The target was the head decoration protein from Elstera: MAKTLTQSAVALQIVHETDAKYCREEASLLRGHAYPAGLILGIVTEDGADKGKFGPHDPTATDGRAAVAAILIYRQYPDDTVPVSGPPVRVAVLRRGPASVTEGSLIRHPSIDTVAEKAAQDADLLATLGIRVLPQA

The starting binder was this antibody Fv: VH: QVQLQQPGAEVVKPGASVRLSCKASGYIDTYGRTNWVKQRPGQGLEWIGNIYPGNGDTNHNEKFKSKATLTADTSSSTAYMQLSSLTSDDSAVYYCARTNFLLYSLPYWGQGTTLTVSS VL: DVQMTQSPASLSVSVGETVTITCRASENIGKGVAWYQQKQGKSPQLLVYAASKLEAGVPSRFSGSGSGTQYSLKINSLQSEDFGSYYCQHAGLSPPTFGSGTKLEIK

At the site, CDR-H3 lay against target residues A34, P36, L39, P56, H109 and P110. CDR-H1 and CDR-H2 met the loop running from D79 to V84, while the light chain reached T60, S111 and the acidic D113 and E117.

All structures and binding outcomes here were computed, and none was measured in an experiment. Antibody residues carry H: or L: and are numbered sequentially along each chain; unprefixed residues are the target's. Each mutant was made from, and compared with, the best design so far, the incumbent.

## Mutant 1: L:K31S

L:K31S was predicted to strongly disfavor complex formation. The CDR-L1 lysine had rested against T60, and with serine the antibody could not be placed reliably on the target. Serine may have offered too little nonpolar surface. The starting design stayed.

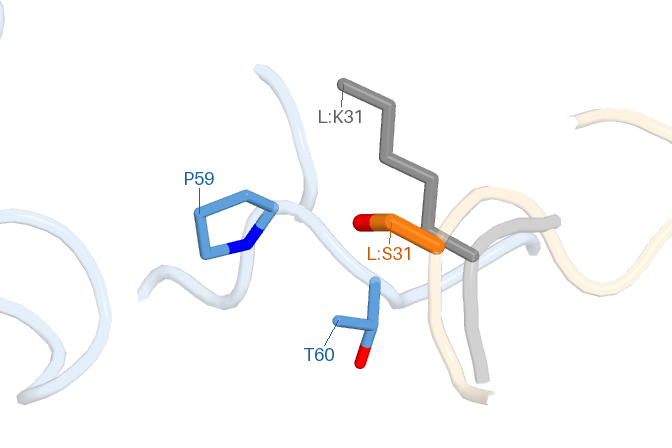
L:K31S beside P59 and T60, with the old side chain gray, the new one orange and target residues blue. These views use one predicted model apiece and draw its polar contacts as dashes; the description keeps to bonds found in a majority of the models.

## Mutant 2: H:G54K

H:G54K was favorable for predicted binding. Glycine in CDR-H2 had only grazed D79, whereas lysine packed against it. A long, positive side chain plausibly suited this acidic stretch, although no salt bridge appeared. This mutant became the incumbent.

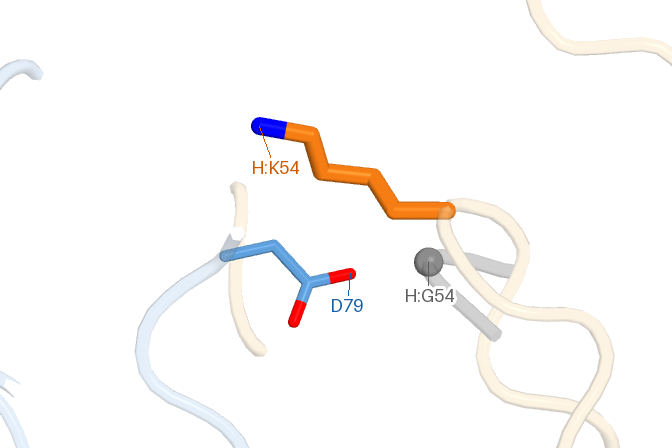
H:G54K next to D79.

## Mutant 3: L:N28Q and L:A50T

L:N28Q with L:A50T rendered the binder much less potent in the prediction. L:Q28 lost the asparagine's faint contact with T62. L:A50 had brushed T60 and S111; threonine pressed on T60, while across the interface H:Y31 came off P36. The branched side chain may have shifted the fit, but neither swap was isolated, and both were dropped.

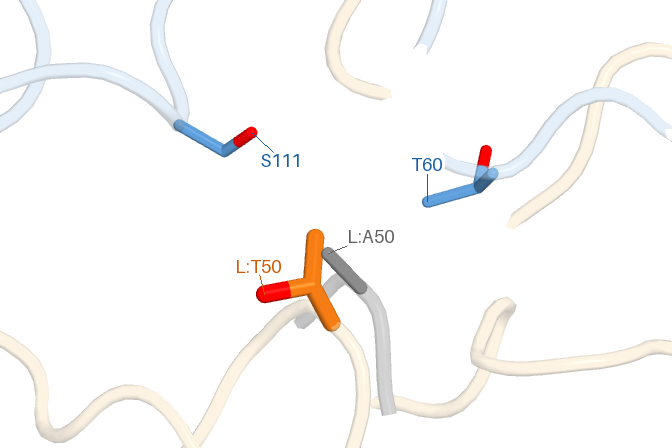
L:A50T with T60 and S111.

## Mutant 4: H:F101V

H:F101V likely disfavored complex formation, by a large computed margin. The CDR-H3 ring had covered the hydrophobic patch of A34, P36 and L39. Valine gave no dependable binding arrangement, probably because it was too short to span that patch. Phenylalanine was retained.

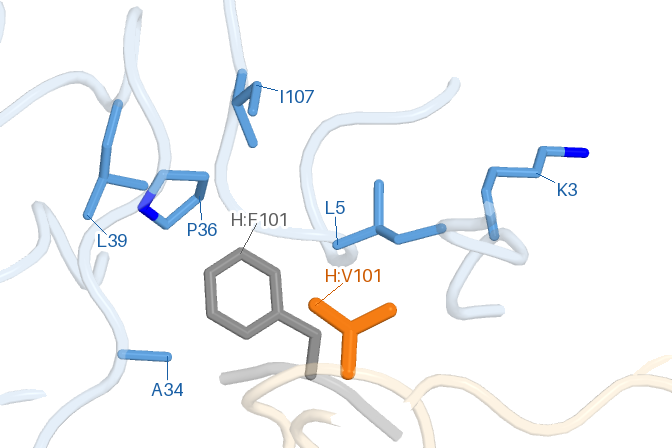
H:F101V laid onto the earlier design's pose, near A34, P36 and L39.

## Mutant 5: H:Y31V and H:Y52L

H:Y31V plus H:Y52L was highly unfavorable for modelled binding. H:Y31 had packed against A34, P36 and D80 and hydrogen-bonded to D80; valine kept only A34. H:L52 still met T81, as the tyrosine had. The lost contacts pointed toward H:Y31V, though the pairing left that unproven. Neither swap was kept.

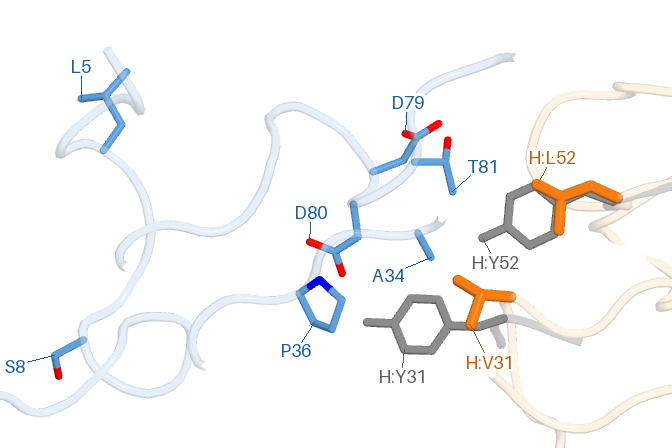
H:Y31V and H:Y52L among A34, P36, D80 and T81.

## Mutant 6: H:T30E

H:T30E rendered the binder more potent, as modelled. This CDR-H1 position sat at the rim, where threonine had skimmed L5 of the target and glutamate skimmed T6. Such light contacts did not explain the gain. The swap joined H:G54K in the incumbent.

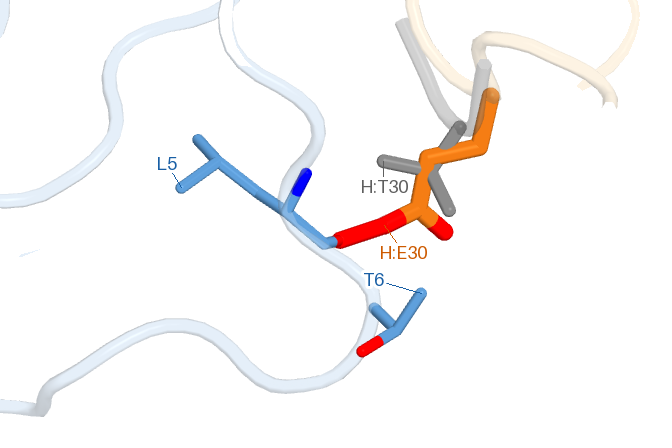
H:T30E near target residues L5 and T6.

## Mutant 7: H:E30K and H:N100R

H:E30K with H:N100R was predicted to leave complex formation about unchanged. H:K30 replaced a glancing contact with a hydrogen bond to the T6 backbone, while H:100 had no lasting target contact before or after. Meanwhile H:K54 lost its packing against D79 and T81, perhaps offsetting the new bond. The incumbent stood.

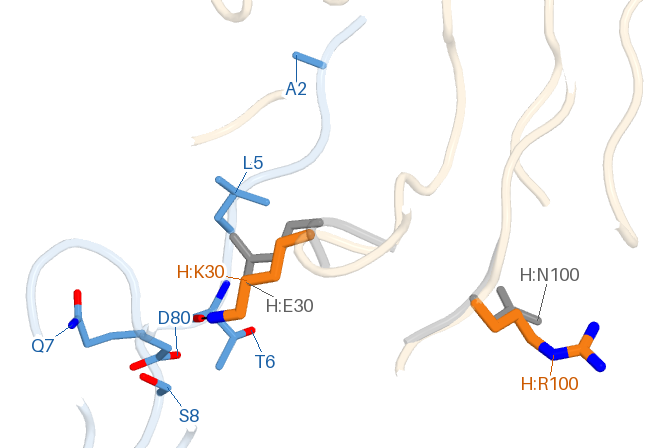
H:E30K and H:N100R, with target residues including T6 and D80.

## Mutant 8: H:Y52F and L:G92K

H:Y52F plus L:G92K was favorable for computed binding. Without its hydroxyl, the CDR-H2 ring kept T81 and added A34, and H:L102 picked up L39. In CDR-L3, neither glycine nor lysine at L:92 held a steady contact. A less polar ring may have settled more easily against A34, but the credit belonged to the pair. Both were carried forward.

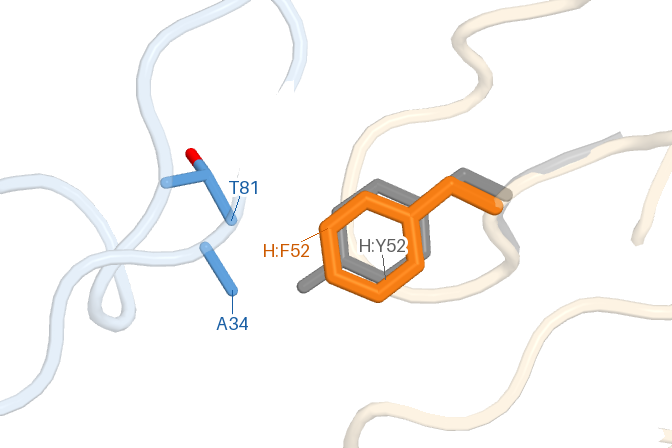
H:Y52F with A34 and T81.

## Mutant 9: H:D57M and L:K31S

H:D57M with L:K31S was expected to render the binder far less potent. H:D57 had lain against P83 and V84, hydrogen-bonding to the V84 backbone, and L:K31 against T60. No trustworthy pose remained. L:K31S alone had done the same to the starting design, so methionine's share was unclear. Both swaps were discarded.

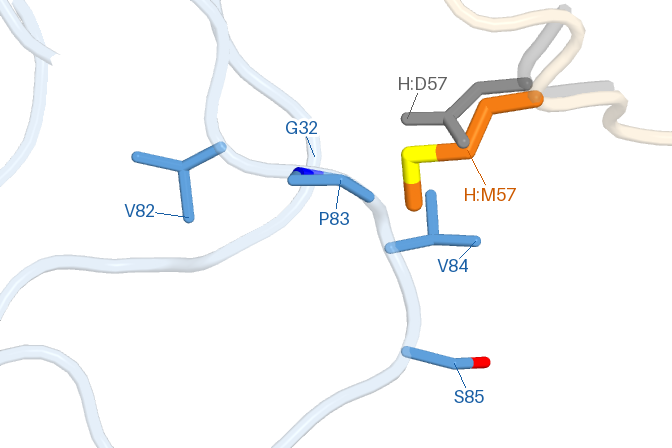
H:D57M superimposed on the earlier design's pose, beside P83 and V84.

## Mutant 10: H:Y27F and H:L102R

H:Y27F plus H:L102R heavily disfavored complex formation in the prediction, leaving the pose uncertain. H:Y27 had no stable contact in the incumbent, but H:L102 had nestled among L39, P56, H109 and P110, its backbone hydrogen-bonded to H109. Putting a long, charged arginine into that largely nonpolar spot was the likelier cause. Neither swap went forward.

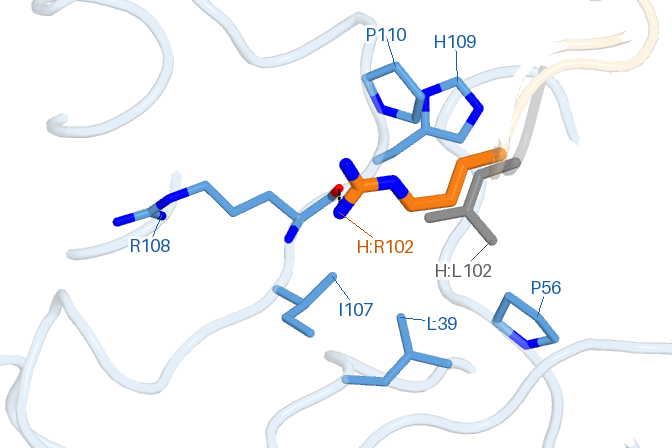
H:L102R amid L39, P56, H109 and P110.

## Mutant 11: H:G26N and H:Y31E

H:G26N with H:Y31E was very unfavorable for predicted binding. H:N26 gave up only a marginal contact with K3. H:E31 lost the tyrosine's packing and hydrogen bond and put a negative charge near D80, suggesting repulsion. H:F52 also left A34, H:K54 left T81 and H:L102 left L39. The pair was rejected.

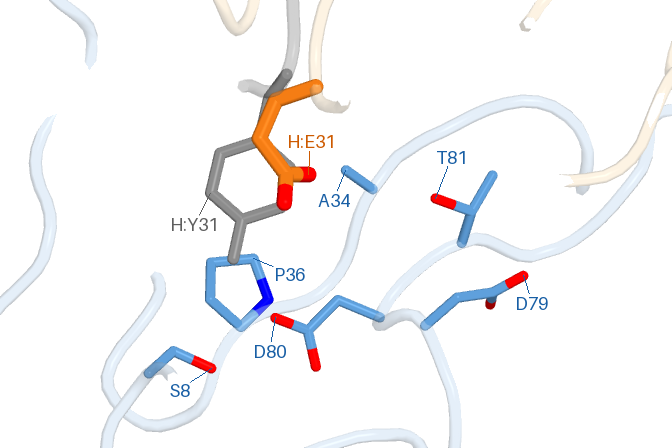
H:Y31E with A34, P36 and D80.

## Mutant 12: L:N28L

L:N28L rendered the modelled binder neither noticeably more nor less potent. Leucine, like asparagine, only just reached T62, so its hydrophobic surface probably had little to cover. H:L102 lost its L39 contact at no evident cost. The incumbent was unchanged.

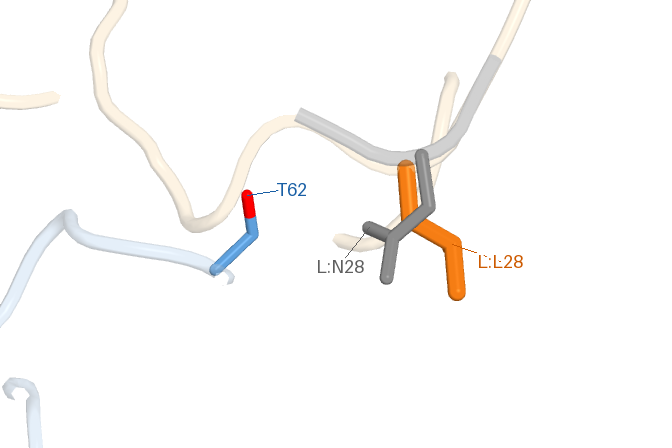
L:N28L beside T62.

## Mutant 13: H:D57I

H:D57I likely disfavored complex formation, according to the prediction. Isoleucine still touched V84 but lost P83 and the hydrogen bond to the V84 backbone, and H:F52 slipped off T81. Despite its nonpolar neighbors, this position seemed to need a hydrogen-bond acceptor. Aspartate stayed.

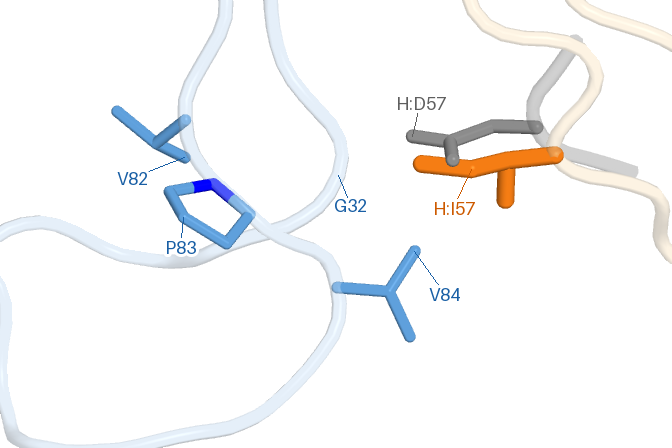
H:D57I alongside P83 and V84.

## Mutant 14: L:K31P

L:K31P was roughly neutral for computed binding. Proline packed against T60 as lysine had. Taken with the serine result, this suggested that aliphatic contact mattered more here than positive charge. The incumbent kept its lysine.

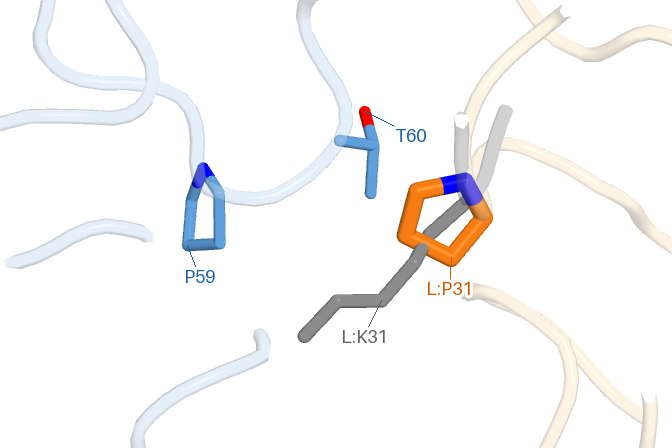
L:K31P near P59 and T60.

## Mutant 15: H:F101Y

H:F101Y left the binder's predicted potency about the same. Tyrosine preserved the ring's contacts with A34, P36 and L39 and added a hydrogen bond to the A34 backbone, while H:L102 lost L39. The bond may merely have repaid the cost of removing water from the hydroxyl. The swap was not adopted.

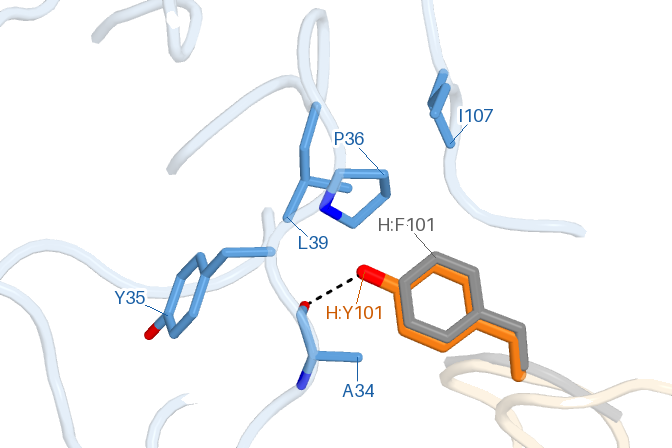
H:F101Y with A34, P36 and L39.

## Mutant 16: H:L102Y and L:N28D

H:L102Y plus L:N28D was computed to sharply disfavor complex formation, and no convincing pose emerged. Leucine had fitted among L39, P56, H109 and P110, whereas L:N28 had hardly met T62. Tyrosine was plausibly too bulky, though a contribution from the new aspartate could not be excluded. Both were dropped.

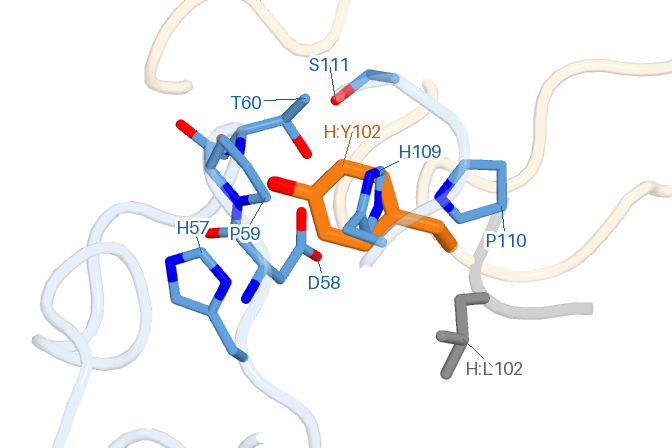
H:L102Y overlaid on the earlier design's pose, near P59, H109 and P110.

## Mutant 17: H:N55R

H:N55R was unfavorable for modelled binding. The CDR-H2 asparagine had simply leaned on T81. Arginine formed a salt bridge with D79, hydrogen-bonded to T81 and packed against T81 and P83. However, H:F52 lost A34, and H:D57 lost both P83 and its bond to the V84 backbone. Arginine apparently gained its contacts at its neighbors' expense, and it was not kept.

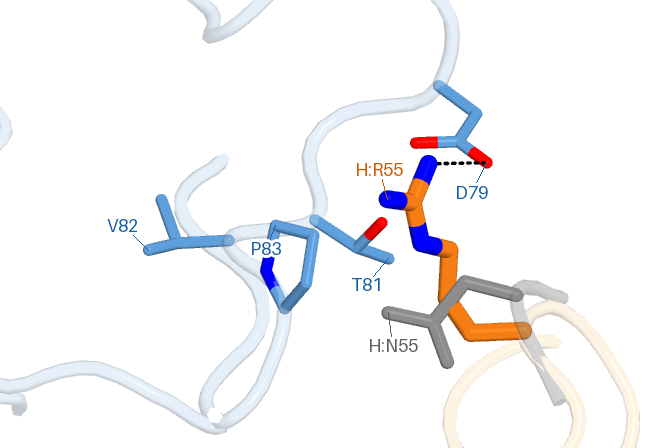
H:N55R with D79, T81 and P83.

## The final design

Mutant 8 was the overall best, carrying H:T30E, H:Y52F, H:G54K and L:G92K. It was predicted to bind far better than the starting design, with a confidently modelled interface.

Its sequence was: VH: QVQLQQPGAEVVKPGASVRLSCKASGYIDEYGRTNWVKQRPGQGLEWIGNIFPKNGDTNHNEKFKSKATLTADTSSSTAYMQLSSLTSDDSAVYYCARTNFLLYSLPYWGQGTTLTVSS VL: DVQMTQSPASLSVSVGETVTITCRASENIGKGVAWYQQKQGKSPQLLVYAASKLEAGVPSRFSGSGSGTQYSLKINSLQSEDFGSYYCQHAKLSPPTFGSGTKLEIK

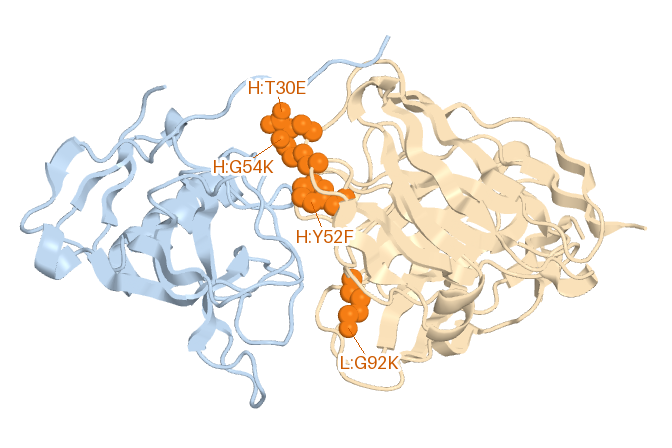
The whole final complex, with the target pale blue, the binder pale orange and side chains that differ from the start as orange spheres.

## What this target wanted

The predictions favored a hydrophobic center: an aromatic ring at H:101 over A34, P36 and L39, and leucine at H:102 against P56, H109 and P110. Along the D79 to V84 loop, they favored tyrosine at H:31 bonding to D80, lysine at H:54 against D79, and aspartate at H:57 bonding to the V84 backbone. Phenylalanine at H:52 helped when paired with lysine at L:92, and glutamate at H:30 helped for no visible reason.

L:31 appeared to need aliphatic contact with T60, from either lysine or proline. H:L103 on H109 and P110, L:Y49 on S111, and the salt bridges from L:K53 to D113 and E117 were present at both start and finish, but were never varied.

The predictions argued against valine at H:101, serine at L:31, isoleucine at H:57 and arginine at H:55. On the weaker evidence of paired swaps, they also argued against arginine or tyrosine at H:102, valine or glutamate at H:31, and threonine at L:50. Extra hydrogen bonds or salt bridges brought no predicted gain when existing contacts were lost alongside them.